A binder for this site had to negotiate a largely helical surface where arginines and glutamates lie close together, interspersed with small alanines. A side chain that complements one charge there can easily meet a like charge next door. The target was a bacterial pyridoxamine 5'-phosphate oxidase N-terminal domain-containing protein, and the binder was a nanobody. All structures were modelled, so every effect on binding should be read as a prediction.

Target sequence: MLTPRAEALIQRARVARLATASSEAEPHVVPICFAYDGMAFYSVLDAKPKRVAAERLKRVRNIRANPRVALLIDEYDEEWSRLQYVLILGEAELLASGEEHARALARLREKYPRYREMSLDAAVVIKIRPRRAIFWSAAEAP

Starting nanobody: EVQLVESGGGVVQPGGSLRLSCVASRISISSSDMAWYRQTPGNQRDWLATITSKGYAAYADSVKGRFTVSRDNAKNTVYLQMNSLRPEDTALYYCRDLNNDYWGQGTLVTVSS

This is the structural model for those sequences.
């Protein structure tokens, strides 16, 4: 599914854009931290200030109503021949506990030092299984 | 043929310690998340611990504080240090490569007085 170039971009990227939609097709897009284990992407809905609780709930509501999501990972450079992105079209599910939940948190803590300091054992993890990946590179564009 | 081979099992008294090893051959585990499981007769395999490719560990509540997973990528090996062993820890212990979905054949741990 993923070419070596797409995987390299995924592995070095630290922020992705997660798109979800309501049952009425209302779009919602937010930046997320993520980890990729070669099979799925994981993001955690961390403990947070009250001001972001509604947006966390919207992602959860959207995924429960419509598990189809998109994940965009891109790279901007002033040298435009270096522009690239990976678009992941996938299905999301919510993990609350168990082996895969624990592994996802370990991967996220490996990648993001800030997560090592946070109490996340009860936090919900969004798992995204890729169905299709699209890699684009300006070096290959006409 | 890819193999994961567990060793270090045996008979130990309650309160004792054992260190299990899982050595991989014909595959490098340096990029894999690795995990330990155990199984008693008639039951499903229970997850115990996971260690990421870079060494971050997670544990099931039943073993947290007593068991420690570690890895030595240069030796292509994962370890499970088991301390404060109890009779209910008696089981067949397996390692697994989570990225490539290979299982070992298991090593038996018996905790009895």
């Amino acid at each position: 599914m993923l070419t070596p170039r797409a995987e390299a971009l995924i592995q070095r990227a630290r922020v992705a854009r997660l798109a979800t939609a309501s049952s009425e097709a209302e779009p919602h897009v937010v930046p997320i931290c993520f980890a990729y284990d070669g099979m799925a992407f994981y993001s955690v809905l961390d403990a947070k200030p009250k001001r972001v609780a509604a947006e966390r709930l919207k992602r959860v509501r959207n995924i429960r109503a419509n598990p189809r999501v998109a994940l965009l990972i891109d790279e901007y450079d002033e040298e435009w021949s270096r522009l690239q992105y990976v678009l992941i079209l996938g299905e999301a599910e919510l993990l609350a506990s168990g082996e895969e939940h624990a592994r996802a948190l370990a991967r996220l803590r490996e990648k993001y030092p800030r997560y090592r300091e946070m109490s996340l054992d009860a936090a919900v993890v969004i798992k995204i299984r890729p169905r299709r990946a699209i890699f684009w590179s300006a070096a290959e564009a006409p | 043929e890819v193999q994961l081979v567990e060793s270090g099992g045996g008979v130990v008294q309650p309160g004792g310690s054992l260190r299990l090893s899982c050595v991989a051959s014909r595959i490098s585990i340096s990029s894999s998340d690795m995990a330990w499981y155990r199984q008693t007769p008639g039951n499903q395999r229970d997850w115990l611990a996971t260690i990421t490719s870079k060494g971050y560990a997670a544990y099931a509540d039943s073993v947290k504080g007593r068991f420690t997973v570690s890895r030595d990528n240069a030796k292509n090996t994962v370890y499970l240090q088991m301390n404060s062993l109890r009779p209910e820890d008696t089981a067949l212990y397996y390692c697994r490569d989570l990225n490539n979905d290979y299982w070992g054949q298991g090593t038996l741990v018996t905790v009895s007085s």

Numbering runs sequentially along each chain, without an antibody scheme. Initially, the nanobody's CDR1 and CDR3 loops met target R103, CDR2 reached from target A102 to R116, and framework residues Y37 and W47 lay against target E99. Each variant was made from, and compared with, the best design so far, called the working design.

## Variant 1: K54→S

K54→S in CDR2 was predicted to be strongly deleterious. The lysine had rested against target E110 and hydrogen-bonded to it through the backbone; with serine, no reliable binding pose emerged. Serine has the same backbone, so the loss probably reflected lysine's length or positive charge.

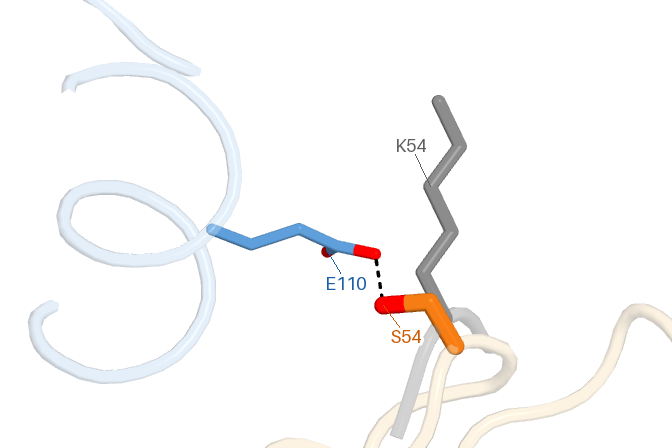
K54→S beside target E110, with the old side chain gray, the new one orange and the target residue blue. Each close-up shows one of several predicted models, with close polar atoms joined by dashes; a bond that most other predictions lack is treated as absent in the text.

## Variant 2: L98→V

In CDR3, L98→V was predicted to be beneficial and entered the working design. Valine kept leucine's contact with target R103. Nearby, binder R96 gained a salt bridge to target E99, while binder N99 lost its hydrogen bond to R103. The shorter, β-branched side chain may have let the loop settle more favorably.

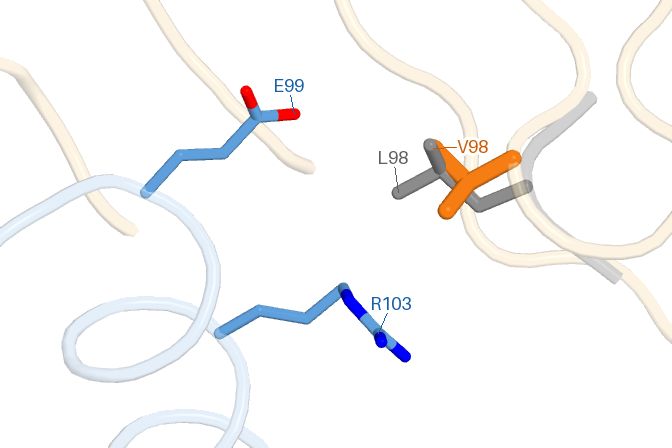
L98→V with target E99 and R103.

## Variant 3: D33→Y and T52→I

Combining D33→Y in CDR1 with T52→I in CDR2 was predicted to be strongly deleterious. D33 had formed salt bridges with target R103 and R107, while T52 had touched target A106 and R107 and hydrogen-bonded to E110. The variant could not be placed confidently. Losing the acid was a plausible cause, but the two mutations were not separated.

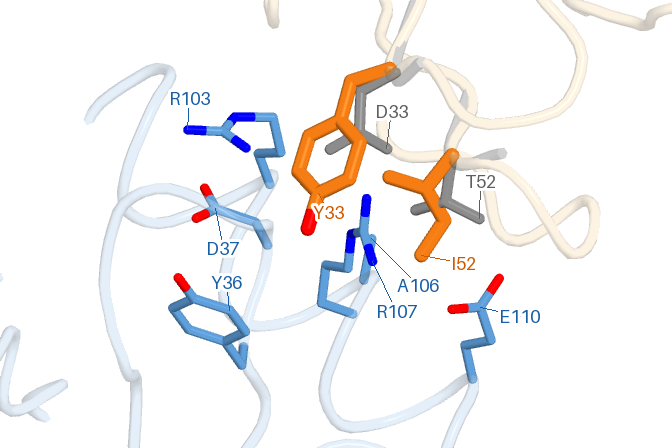
D33→Y and T52→I laid onto the earlier pose, near target R103, A106, R107 and E110.

## Variant 4: T50→R

The prediction for T50→R in CDR2 was strongly deleterious. Threonine had sat against target R103, and the variant had no dependable pose. A long, positive side chain there probably brought crowding, repulsion or both.

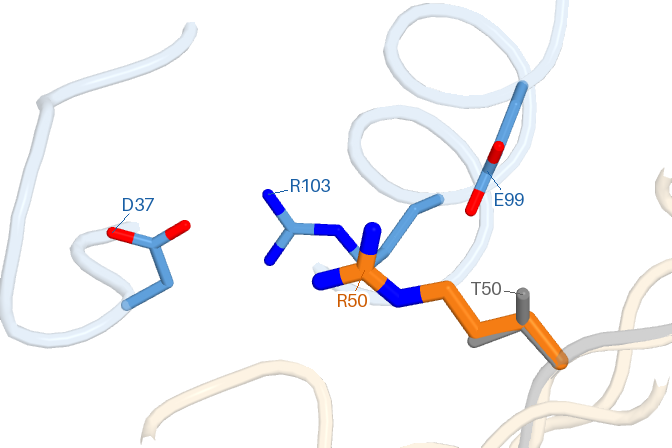
T50→R laid onto the earlier pose, near target D37, E99 and R103.

## Variant 5: Y56→E

Y56→E in CDR2 was predicted to be highly deleterious. Tyrosine had spread across target A106, R109, E110 and R116. Glutamate still touched A106 and formed a salt bridge with R116, but that pairing apparently could not replace the ring's broad coverage.

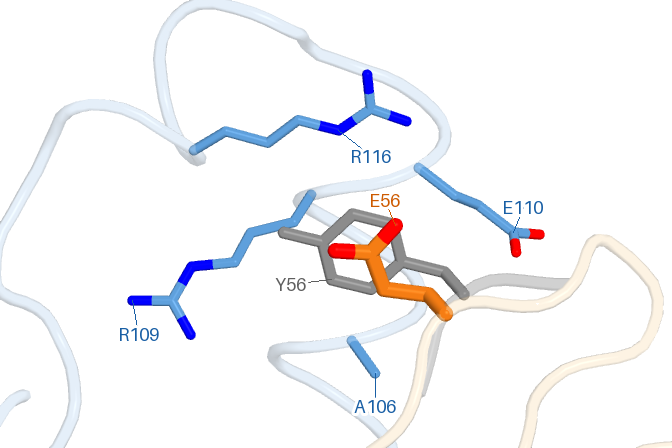
Y56→E with target A106, R109, E110 and R116.

## Variant 6: T52→A and V98→I

Together, T52→A and V98→I were predicted to be beneficial, and both were carried forward. Alanine gave up threonine's hydrogen bond to target E110 but stayed against A106 and R107, and isoleucine remained on target R103. Backbone hydrogen bonds appeared from binder S31 to R107 and from binder G55 to E110, although binder D33 now lay near the like-charged target D37. A smaller residue 52 may have let CDR2 seat better, but this variant alone could not assign the credit.

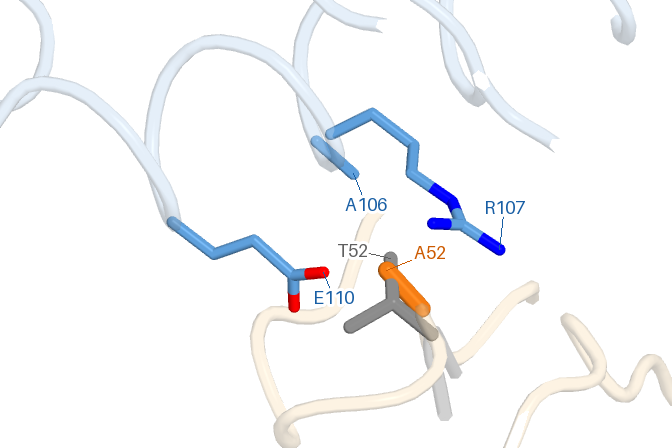
T52→A with target A106, R107 and E110.

## Variant 7: I98→P

I98→P was predicted to be deleterious. Proline touched target E99 as well as R103, and binder N99 gained hydrogen bonds to target D37 and R103. However, binder Y37 lost its packing and hydrogen bond with target E99, which may have outweighed those gains.

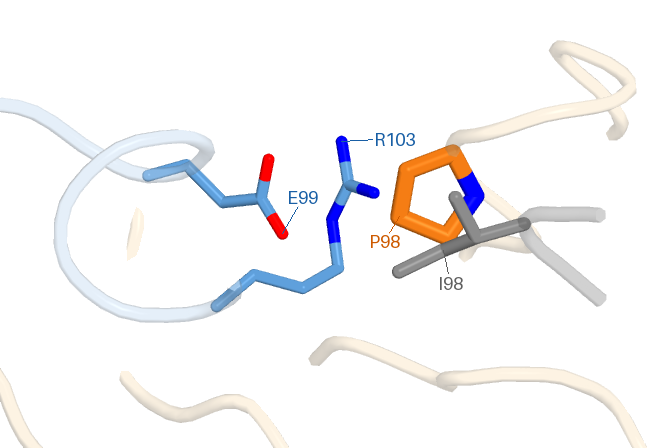
I98→P with target E99 and R103.

## Variant 8: D33→F

A strongly deleterious effect was predicted for D33→F. Aspartate had paired with target R103 and R107 despite the nearby target D37, and phenylalanine left the pose uncertain. Attraction to the arginines seemed to matter more than relief from the neighboring acid.

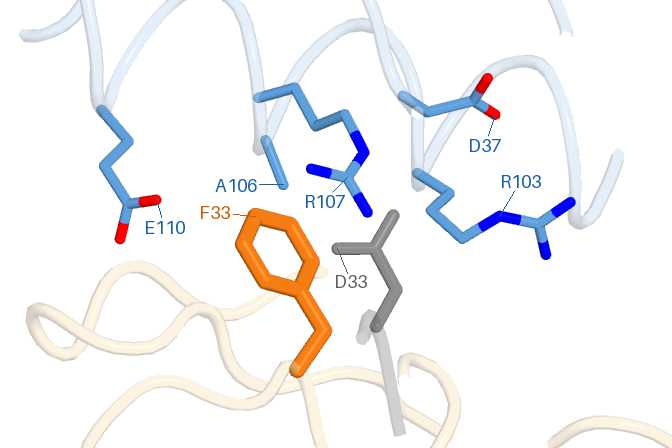
D33→F with target D37, R103, A106, R107 and E110.

## Variant 9: A58→S

A58→S in CDR2 was predicted to be strongly deleterious. Serine kept alanine's contact with target A102 and added a hydrogen bond to its backbone, so the contacts did not explain the result. One possible cost was stripping water from a hydroxyl at a snug, nonpolar spot.

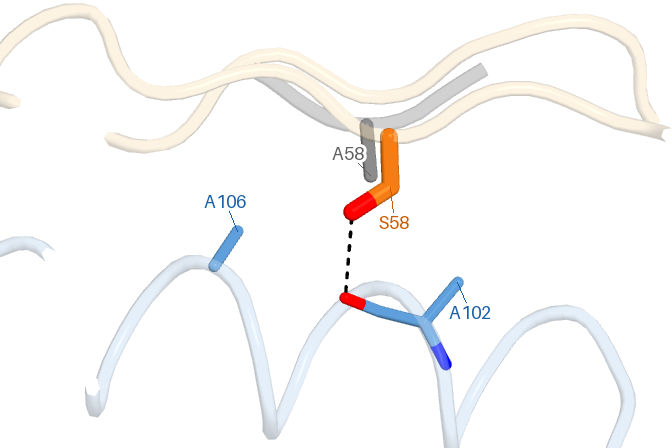
A58→S with target A102 and A106.

## Variant 10: I98→L

Restoring leucine with I98→L was predicted to be deleterious. Contact with target R103 persisted, binder N99 regained its hydrogen bond there, and binder D33 no longer sat close to target D37. Binder S31, however, lost its backbone bond to target R107. Since these side chains are isomers, shape was the likely distinction.

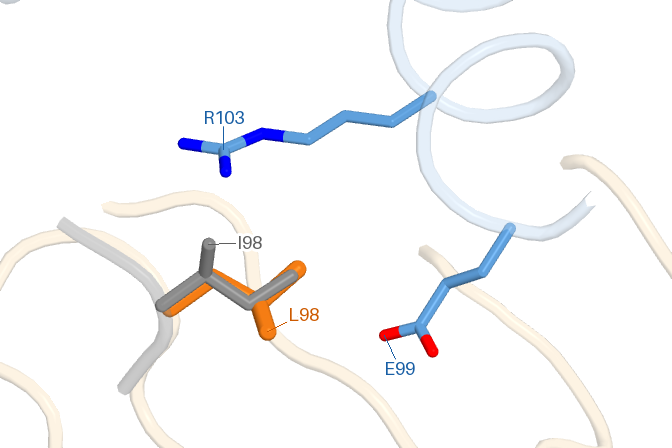
I98→L with target E99 and R103.

## Variant 11: I98→R

For I98→R, the predicted effect was strongly deleterious. Arginine reached target E99 and formed a salt bridge, but it also put a positive charge beside target R103, where isoleucine had offered a nonpolar surface. Repulsion and extra length probably cost more than the new pairing returned.

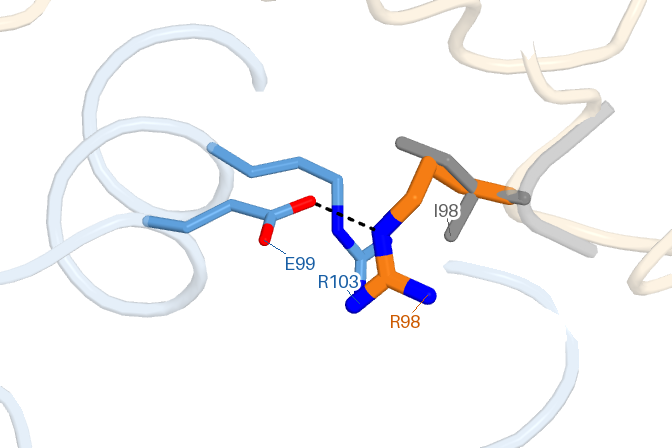
I98→R with target E99 and R103.

## Variant 12: D33→N

D33→N was predicted to be strongly deleterious. Asparagine nearly matches aspartate in size but cannot form its salt bridges to target R103 and R107, and no convincing pose remained. This pointed to the charge itself more clearly than the aromatic replacements had.

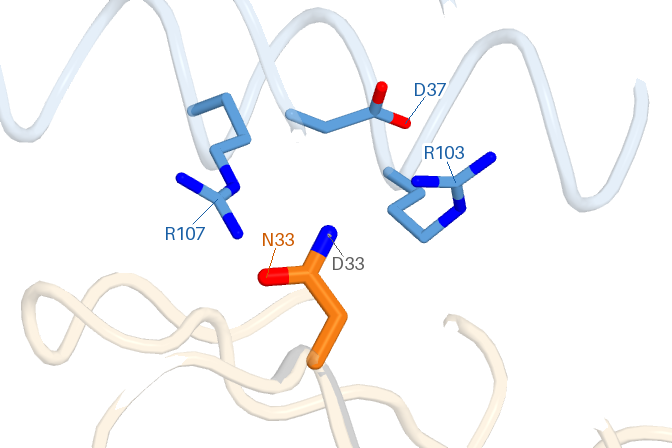
D33→N laid onto the earlier pose, near target D37, R103 and R107.

## Variant 13: T50→F

T50→F was predicted to be highly deleterious. The ring touched target A106 in addition to R103, but binder D33 lost its packing on R103 and binder S31 its backbone bond to target R107. As with arginine here, bulk appeared to disturb the surrounding fit.

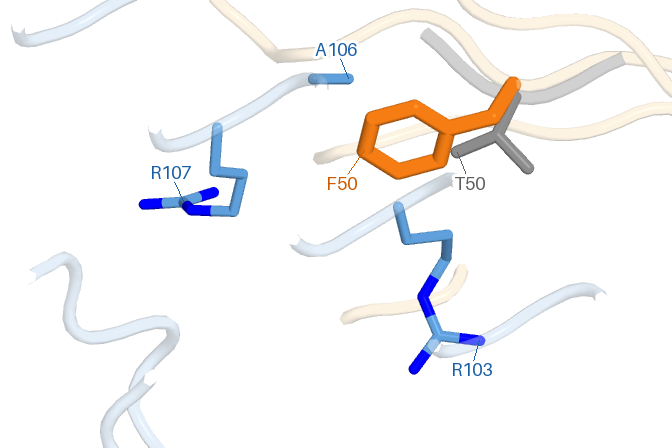
T50→F with target R103, A106 and R107.

## Variant 14: S31→N

In CDR1, S31→N was predicted to be neutral, and serine stayed. Its backbone had hydrogen-bonded to target R107, whereas asparagine only grazed that residue. The bond therefore seemed dispensable, making its loss a weak explanation for earlier setbacks.

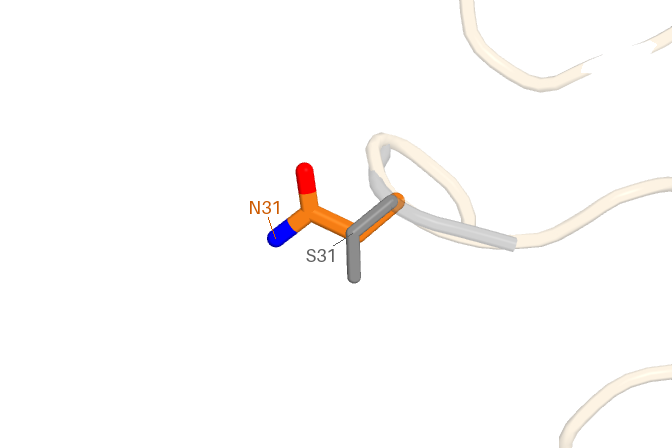
Close-up of S31→N.

## Variant 15: S53→W

S53→W in CDR2 was predicted to be beneficial and joined the working design. Serine had hydrogen-bonded to target R107. Tryptophan instead lay against R107 and hydrogen-bonded to target E110, while binder S31 lost its backbone bond. An indole plausibly suited this pair of opposite charges, offering an aromatic face to arginine and an NH to glutamate.

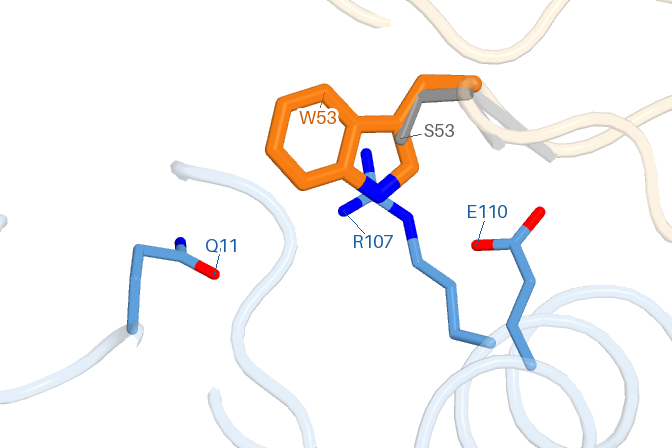
S53→W with target Q11, R107 and E110.

## Variant 16: W53→F and K54→R

The pair W53→F and K54→R was predicted to be deleterious. Phenylalanine stayed against target R107 but lost the hydrogen bond to target E110, while arginine preserved lysine's contacts with E110. Binder A52 gained contact with target A106, and binder D33 moved clear of target D37. The missing indole NH was a likely cause, though neither mutation was tested alone.

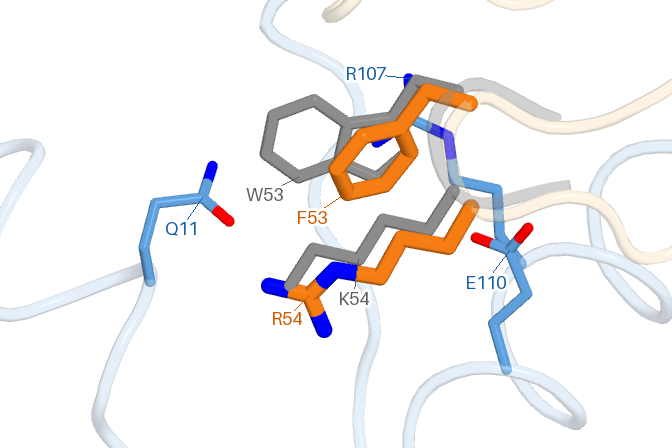
W53→F and K54→R with target Q11, R107 and E110.

## Variant 17: I98→V

I98→V was predicted to be neutral, so isoleucine was retained. Both β-branched residues rested on target R103. Their equivalence here suggested that T52→A had supplied the benefit in variant 6, although the background had since changed.

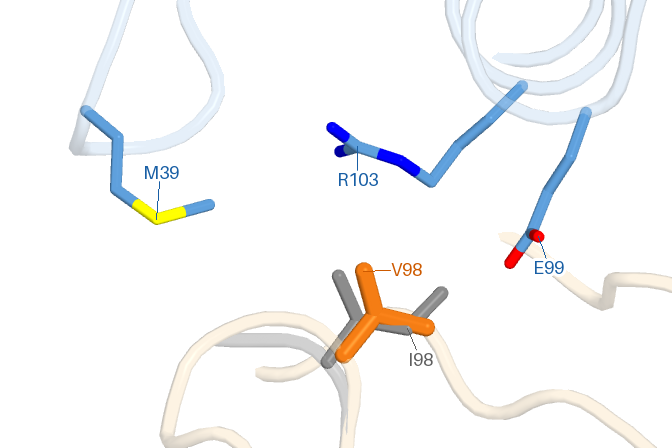
I98→V with target M39, E99 and R103.

## The final design and the target's preferences

The best design overall was variant 15, which differed from the start by T52→A, S53→W and L98→I. Together these mutations were predicted to be strongly beneficial, and the interface was modelled with confidence.

Final nanobody: EVQLVESGGGVVQPGGSLRLSCVASRISISSSDMAWYRQTPGNQRDWLATIAWKGYAAYADSVKGRFTVSRDNAKNTVYLQMNSLRPEDTALYYCRDINNDYWGQGTLVTVSS

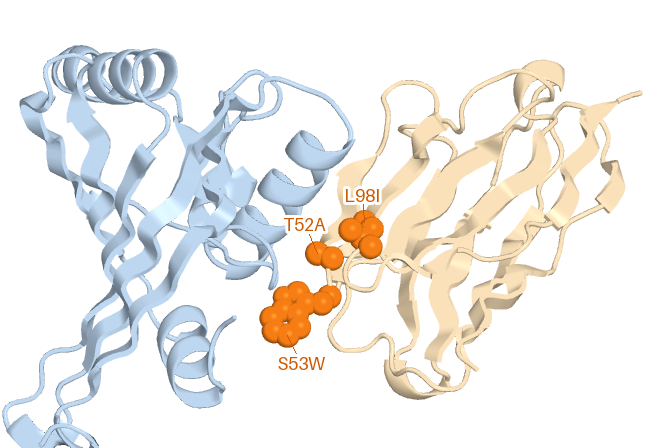
The final complex, with the target pale blue, the binder pale orange and side chains that differ from the start as orange spheres.

The predictions favored a negative charge at binder position 33, facing target R103 and R107. Around target E110, they favored tryptophan at binder position 53, with its ring and hydrogen-bond donor, a long basic residue at 54 and a broad aromatic residue at 56. Compact side chains suited the other tested contacts along the helix: threonine at 50, alanine at 58 and probably 52, and isoleucine or valine at 98. Binder Y37, W47 and R96 engaged target E99, and binder K64 paired with target D121, though none of these was varied.

The predictions argued against neutralizing 33, enlarging 50, shortening 54, trading the ring at 56 for an acid, adding a hydroxyl at 58, or placing leucine, proline or arginine at 98. On this mixed-charge surface, a new salt bridge or hydrogen bond was not enough by itself to improve predicted binding; the side chain apparently also had to fit its neighbors in shape and charge.